Designing a minibinder against an Acinetobacter DUF3969 family protein

The binder covers a mostly helical surface on a DUF3969 family protein from Acinetobacter. One part of this surface offers a tryptophan, a proline and a loop arginine. The other is rich in aspartate and glutamate, with alanines among them and a phenylalanine in a nearby loop.

The target sequence is: MKLETLNKNAEFYIASLALGVLEGMQQGVISPEAGIWSLARPSFSNEVLKSTIISDDLKYVIACFDEIDALSSFDGGEVRQQQMINELKEKCLRCLKVIDYKNIDMKMTSSINDE

The starting minibinder, 94 residues long, is: LSAELRAKFREAMALVEEAHDSPDPARRRELFEQVVAKLRGILAGEKRKHGRPSPEAVALAVRHGVKAYLLAFGKKGAPPTPEQTEEVTRLLFQ

The predicted pose of the binder on its target:
Amino acid sequence: MKLETLNKNAEFYIASLALGVLEGMQQGVISPEAGIWSLARPSFSNEVLKSTIISDDLKYVIACFDEIDALSSFDGGEVRQQQMINELKEKCLRCLKVIDYKNIDMKMTSSINDE
Amino acid sequence: LSAELRAKFREAMALVEEAHDSPDPARRRELFEQVVAKLRGILAGEKRKHGRPSPEAVALAVRHGVKAYLLAFGKKGAPPTPEQTEEVTRLLFQ
Repeated sequence: MKLETLNKNAEFYIASLALGVLEGMQQGVISPEAGIWSLARPSFSNEVLKSTIISDDLKYVIACFDEIDALSSFDGGEVRQQQMINELKEKCLRCLKVIDYKNIDMKMTSSINDE
Repeated sequence: LSAELRAKFREAMALVEEAHDSPDPARRRELFEQVVAKLRGILAGEKRKHGRPSPEAVALAVRHGVKAYLLAFGKKGAPPTPEQTEEVTRLLFQ
């Protein structure tokens, strides 16, 4: 499957995906490894971090994504993991709150090819 | 973790990503050695700078090292065993 949207919509779709994955990990319905490898892959995250159109808050969210699971591996780490997830979710919501929805074409085109 | 340290871990993770995408077991093992070398360098740098790497840095290094280990030597779909995690930890702090 390929999902395509205009660059101006990138903040909306990336923040929405990150928020969904963060919530899924927090609720225990997305495995931490699957959550991390969805958005923390350097082939994706490097492009987000190089972007001139992605907010600093959203860049921070993507930059922190691989740290989330590692925090559960030591004493007190679970509390810190939940604090990190909550912080990152809040940043995603702030990114979404400031978008001028009147001036964004929320169009995503997709190619769902099984071949 | 600082922005600088995150960038170094992202470099190590790029090697893990290449291993994940490599169909050749010999290439995955080669990349594992490179991941270990990179992570050892990161931890050594933190030790020189701060006396010891933080628990967060150690946990992240072990996480990436174990992923690379499983890609190189592990069974498809199998989670890491405690013994495998201990072996990777020993390699990182050798």

Helix 1 of the binder brings M13, V16 and E17 to the region around target W37 and P42, while its R6 reaches target E67. Helix 3 sets L60 against target D66, E67 and A70, with charged side chains on either side. All structures and outcomes here are computed predictions, untested in the laboratory. Each variant is made from the baseline, the best design so far, and compared with it.

1. What does A14I do in helix 1 of the binder? Predicted binding stays about the same, and the baseline keeps alanine. Both the alanine and the larger, branched isoleucine rest against target P42. The added carbons find no new partner, which may be why they bring no benefit.

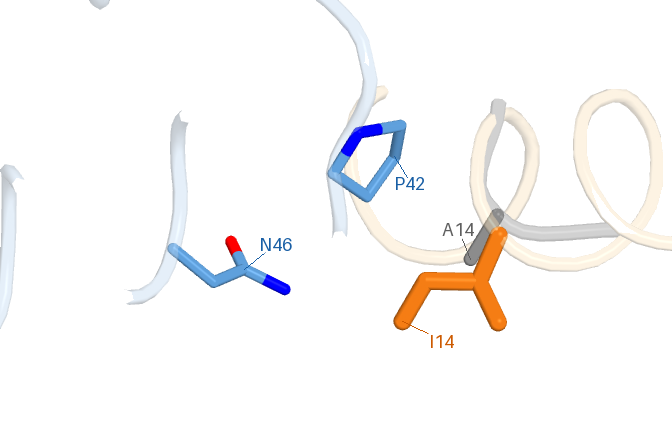
A14I is shown near target P42 and N46, with the old side chain in gray, the new one in orange and target residues in blue. Throughout, dashed lines are the polar contacts of just the one model drawn; some don't hold up in repeat predictions, and the text doesn't count them.

2. How does the binder fare with A59W in helix 3? Predicted binding is weaker, so the substitution is dropped. Alanine fits against target A70 and F74. Tryptophan keeps F74 and reaches target L71 and R80, but leaves A70. Elsewhere, binder R6 loses target A63 and binder M13 loses target A40, suggesting that the bulky ring shifts the whole binder.

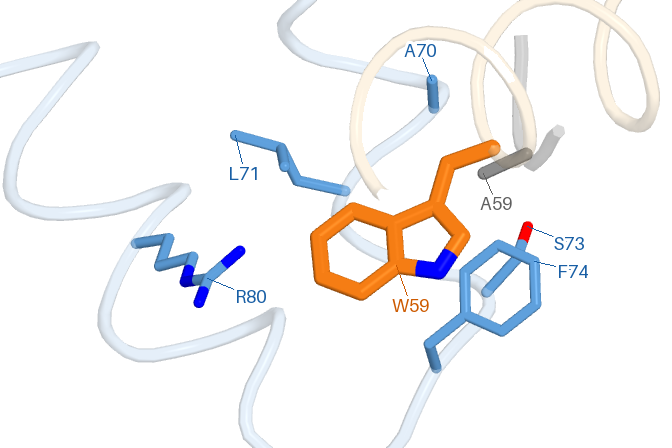
A59W is shown with target A70, L71, S73, F74 and R80.

3. Does A14S, a small polar substitution in helix 1, make a difference? Predicted binding is essentially unchanged, and the baseline stands. Serine touches target P42 just as alanine does, and its hydroxyl gains no hydrogen bond to the target. Taken with the isoleucine variant, this suggests a position tolerant of some change in both size and polarity.

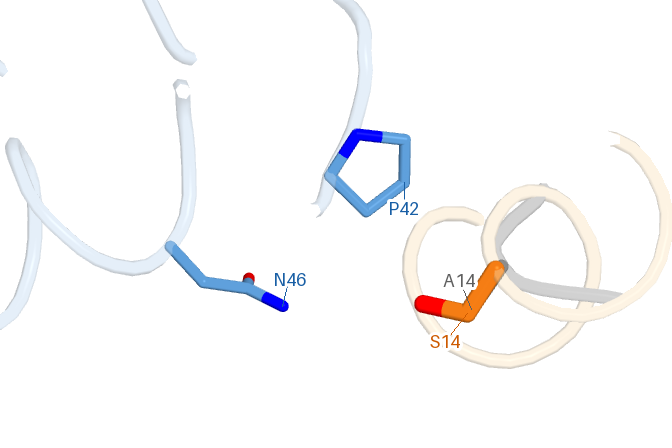
A14S appears beside target P42 and N46.

4. What follows from E17V in helix 1? The variant is predicted to bind far more weakly and is set aside. Glutamate lies against target W37, R41, P42 and S43, forms a salt bridge with R41, and hydrogen bonds to both the side chain and backbone of S43. With valine, the binder cannot be placed reliably. A short nonpolar side chain can make none of those polar bonds, the likely reason for the loss.

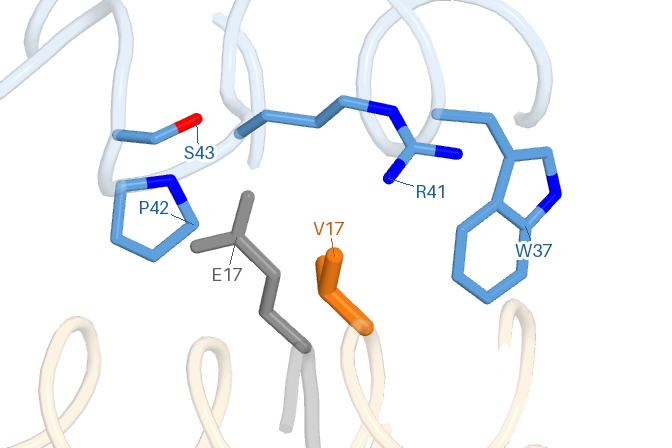
E17V is drawn among target W37, R41, P42 and S43.

5. What happens with R6L, near the start of helix 1? The substitution weakens predicted binding, so arginine stays. Binder R6 contacts target A63 and E67, pairing its positive charge with E67. Leucine retains only A63, and binder L60 also loses touch with target E67. Nonpolar contact alone seems a poor replacement for arginine's reach and charge.

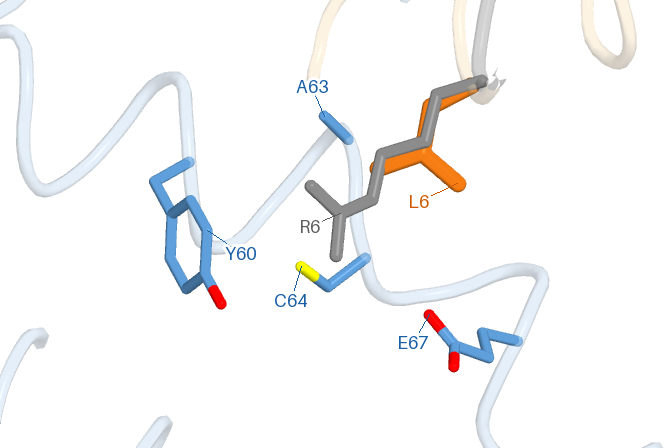
R6L is shown with target Y60, A63, C64 and E67.

6. How does an aromatic ring, R6Y, do at the same position? Predicted binding is weaker than for the baseline, which remains in place. The variant has no dependable modelled arrangement on the target, so its contacts cannot be read. Tyrosine is large and can hydrogen bond, but like leucine it lacks the charge for a salt bridge to target E67, a plausible shared cause.

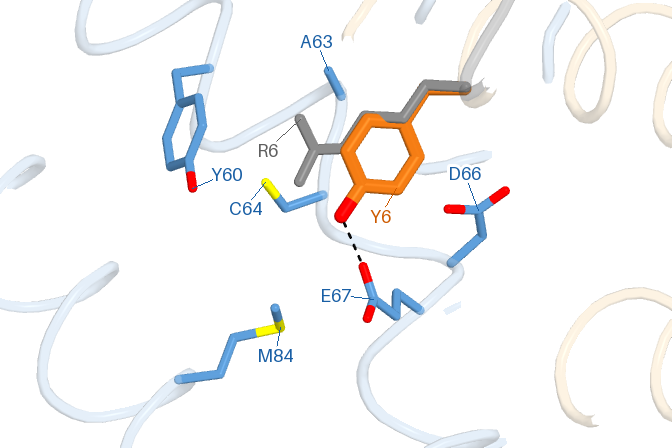
R6Y is drawn near target Y60, A63, C64, D66, E67 and M84.

7. What is the effect of E56Y in helix 3? The result is weaker predicted binding, and glutamate is retained. Binder E56 touches target L71 and F74 and forms a salt bridge with target R80. Tyrosine keeps L71 and F74 and hydrogen bonds to target E67, but gives up the bridge. Binder R6, A59 and L60 also lose target A63, A70 and D66, respectively. The new hydrogen bond apparently does not repay these losses.

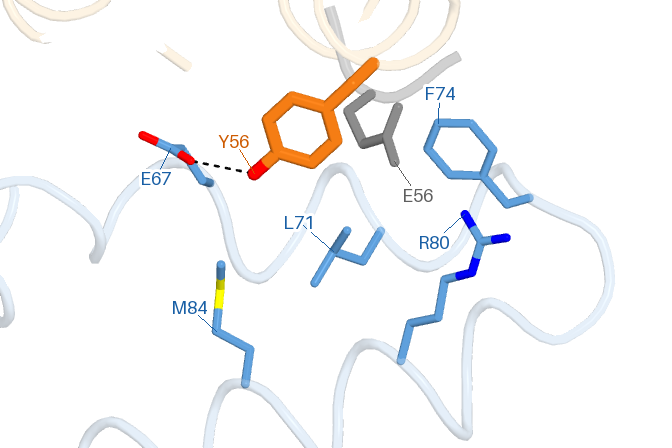
E56Y appears with target E67, L71, F74, R80 and M84.

8. Does L1M, in the loop at the binder's N terminus, change anything? Predicted binding is stronger, and this variant becomes the baseline. Leucine and methionine both lie against target E67, so the contacts do not explain the gain. The unbranched, more flexible methionine might settle there more easily, but that is conjecture.

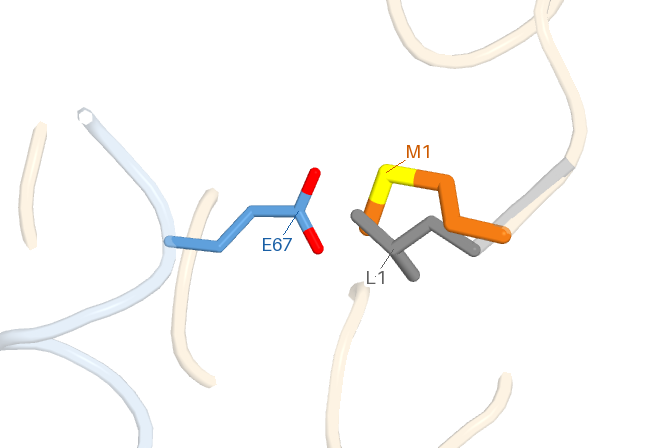
L1M is shown next to target E67.

9. What comes of V16P in helix 1? Predicted binding becomes far weaker, and the baseline keeps valine. Binder V16 rests on target W37, whereas the proline variant has no trustworthy placement. Proline lacks the backbone amide hydrogen that helical bonding needs, so it probably distorts the stretch that also presents binder M13 and E17.

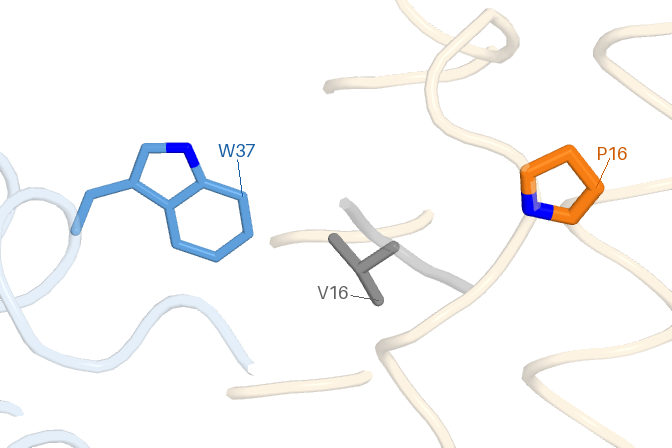
V16P is shown near target W37, with the variant laid onto the earlier design's pose.

10. How does the design respond to R63A in helix 3? Predicted binding holds roughly level, and the substitution is not carried forward. Arginine forms a salt bridge with target D69, while alanine touches target A70 instead. Binder M13 also loses contact with target A40 and D66. This bridge seems dispensable, a reminder that seeing a charge pair in a model does not reveal how much it contributes.

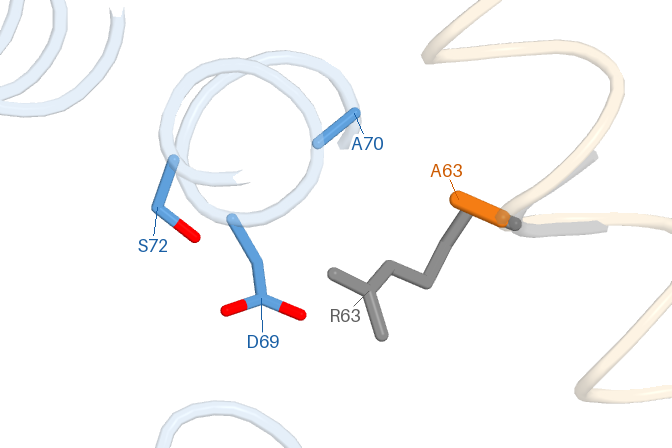
R63A is drawn with target D69, A70 and S72.

11. Where does L60A, also in helix 3, leave the design? It is predicted to bind more weakly, so leucine stays. Binder L60 spans target D66, E67 and A70, but alanine only grazes A70. Binder R6 loses target A63, and binder M13 loses target A40 and D66. Although binder K67 gains a salt bridge to target D69, the leucine's bulk appears to matter more, perhaps by helping to seat both helices.

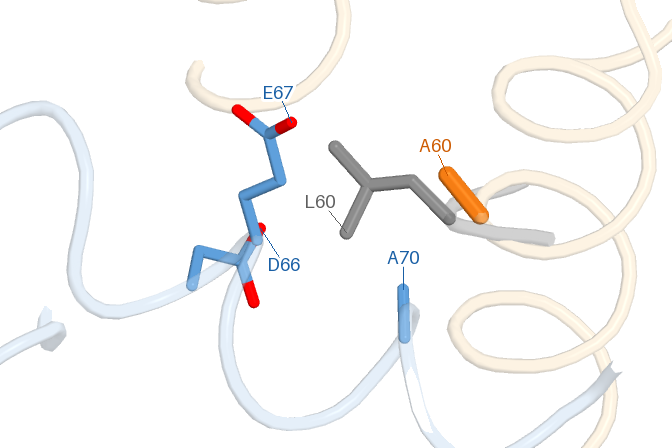
L60A is shown against target D66, E67 and A70.

12. What does reversing a charge with R6E do? Far weaker binding is predicted, and the variant is discarded. In the baseline, arginine touches target A63 and forms a salt bridge with target E67. With glutamate, the binder's position is uncertain. Repulsion from E67 would explain why this substitution costs more than the uncharged leucine and tyrosine do.

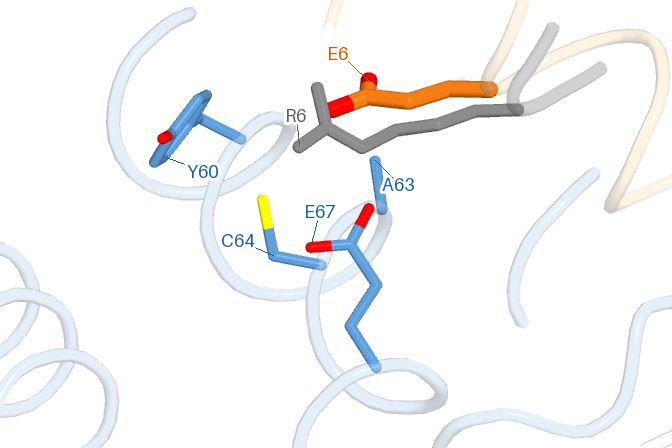
R6E appears near target Y60, A63, C64 and E67.

13. How does L60F compare with the baseline? Its predicted binding is far weaker, and leucine is kept. Phenylalanine still meets target E67 and A70 but no longer D66. Binder A59 loses target A70, and binder K67 trades its salt bridge with target E33 for one with target D69. Since alanine also falls short, the site seems to need a particular size and shape, which the rigid ring may overfill.

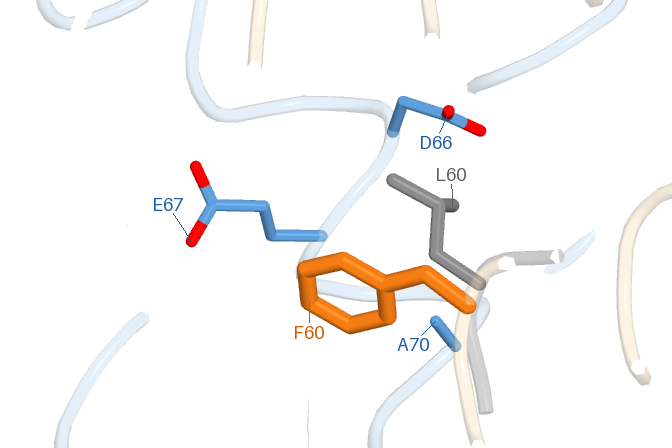
L60F is drawn with target D66, E67 and A70.

14. What about M13F in helix 1? This strengthens predicted binding and joins L1M in the baseline. Methionine contacts target W37, A40, P42 and D66. Phenylalanine keeps all of them and adds target I36 and R41. Its broad, flat ring probably fills this largely nonpolar patch more completely and shields more of it from water.

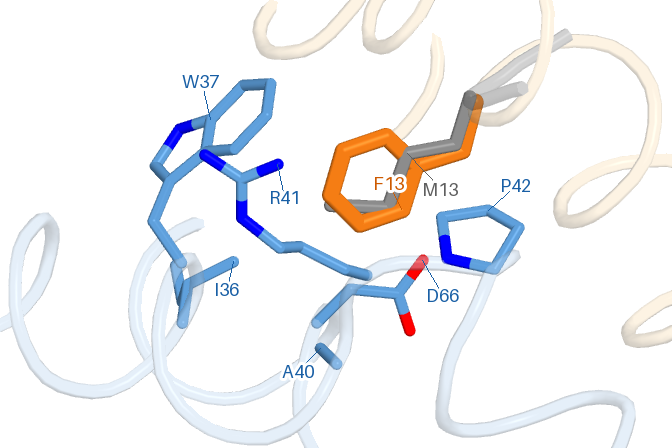
M13F is shown among target I36, W37, A40, R41, P42 and D66.

15. What happens when L60K brings a positive charge to the target's acidic stretch? Predicted binding is far weaker, leaving the baseline as it is. Lysine forms salt bridges with target D66 and E67, but loses leucine's close fit against D66 and A70. Binder H64 also stops nestling against target D66. The cost of stripping water from a charged group, along with the poorer fit, may outweigh the new bridges.

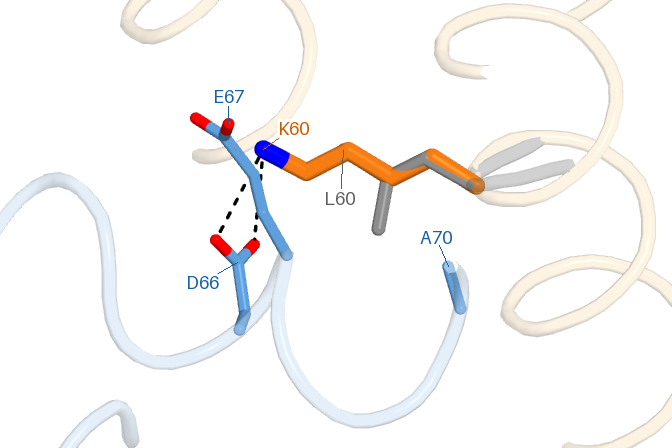
L60K appears beside target D66, E67 and A70.

16. Does exchanging one positive side chain for another, K67R in helix 3, matter? The variant shows stronger predicted binding and becomes the baseline. Lysine forms a salt bridge with target E33 and touches target W37. Arginine keeps the E33 bridge, adds one to target D69, and lies against target I36 instead of W37. Its wide guanidinium group can engage both acids at once, which likely accounts for the gain.

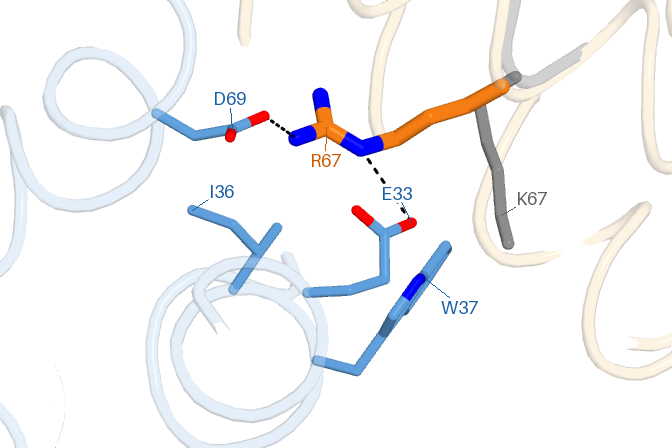
K67R is drawn with target E33, I36, W37 and D69.

The best design overall is L1M+M13F+K67R. Its predicted binding is far stronger than that of the starting design, and its interface is modelled with confidence.

Its sequence is: MSAELRAKFREAFALVEEAHDSPDPARRRELFEQVVAKLRGILAGEKRKHGRPSPEAVALAVRHGVRAYLLAFGKKGAPPTPEQTEEVTRLLFQ

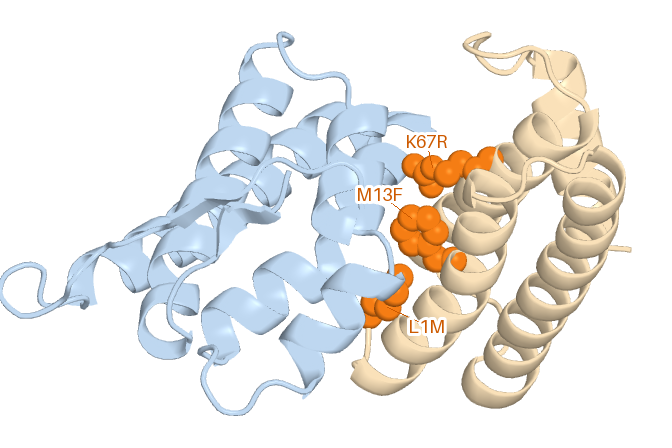
The whole final complex is shown with the target in pale blue, the binder in pale orange and the side chains of L1M+M13F+K67R as orange spheres.

On binder helix 1, the predictions favor phenylalanine at 13 to cover the patch around target W37 and P42, glutamate at 17 to bond with target R41 and S43, and arginine at 6 to pair with target E67. Binder R10 and D21 add polar contacts with target N46 and R41, respectively, though no variant tests their worth. Position 14 accepts alanine, serine or isoleucine about equally. In the binder's terminal loop, methionine is preferred to leucine at 1, for reasons that remain unclear.

On binder helix 3, the predictions favor a medium-sized nonpolar leucine at 60, even though it faces acidic residues, and a small alanine at 59 against target A70 and F74. Around these they favor glutamate at 56 for target R80 and arginine at 67 for target E33 and D69. Arginine at 63 appears less important.

The changes to avoid, by the same predictions, are removing or reversing the charge at binder position 6, replacing the glutamates at 17 and 56 with valine and tyrosine, placing proline at 16, crowding 59 with tryptophan, and making 60 small, aromatic or positively charged. As modelled, this target wants closely fitted nonpolar side chains on intact helices, surrounded by charges that complement its own.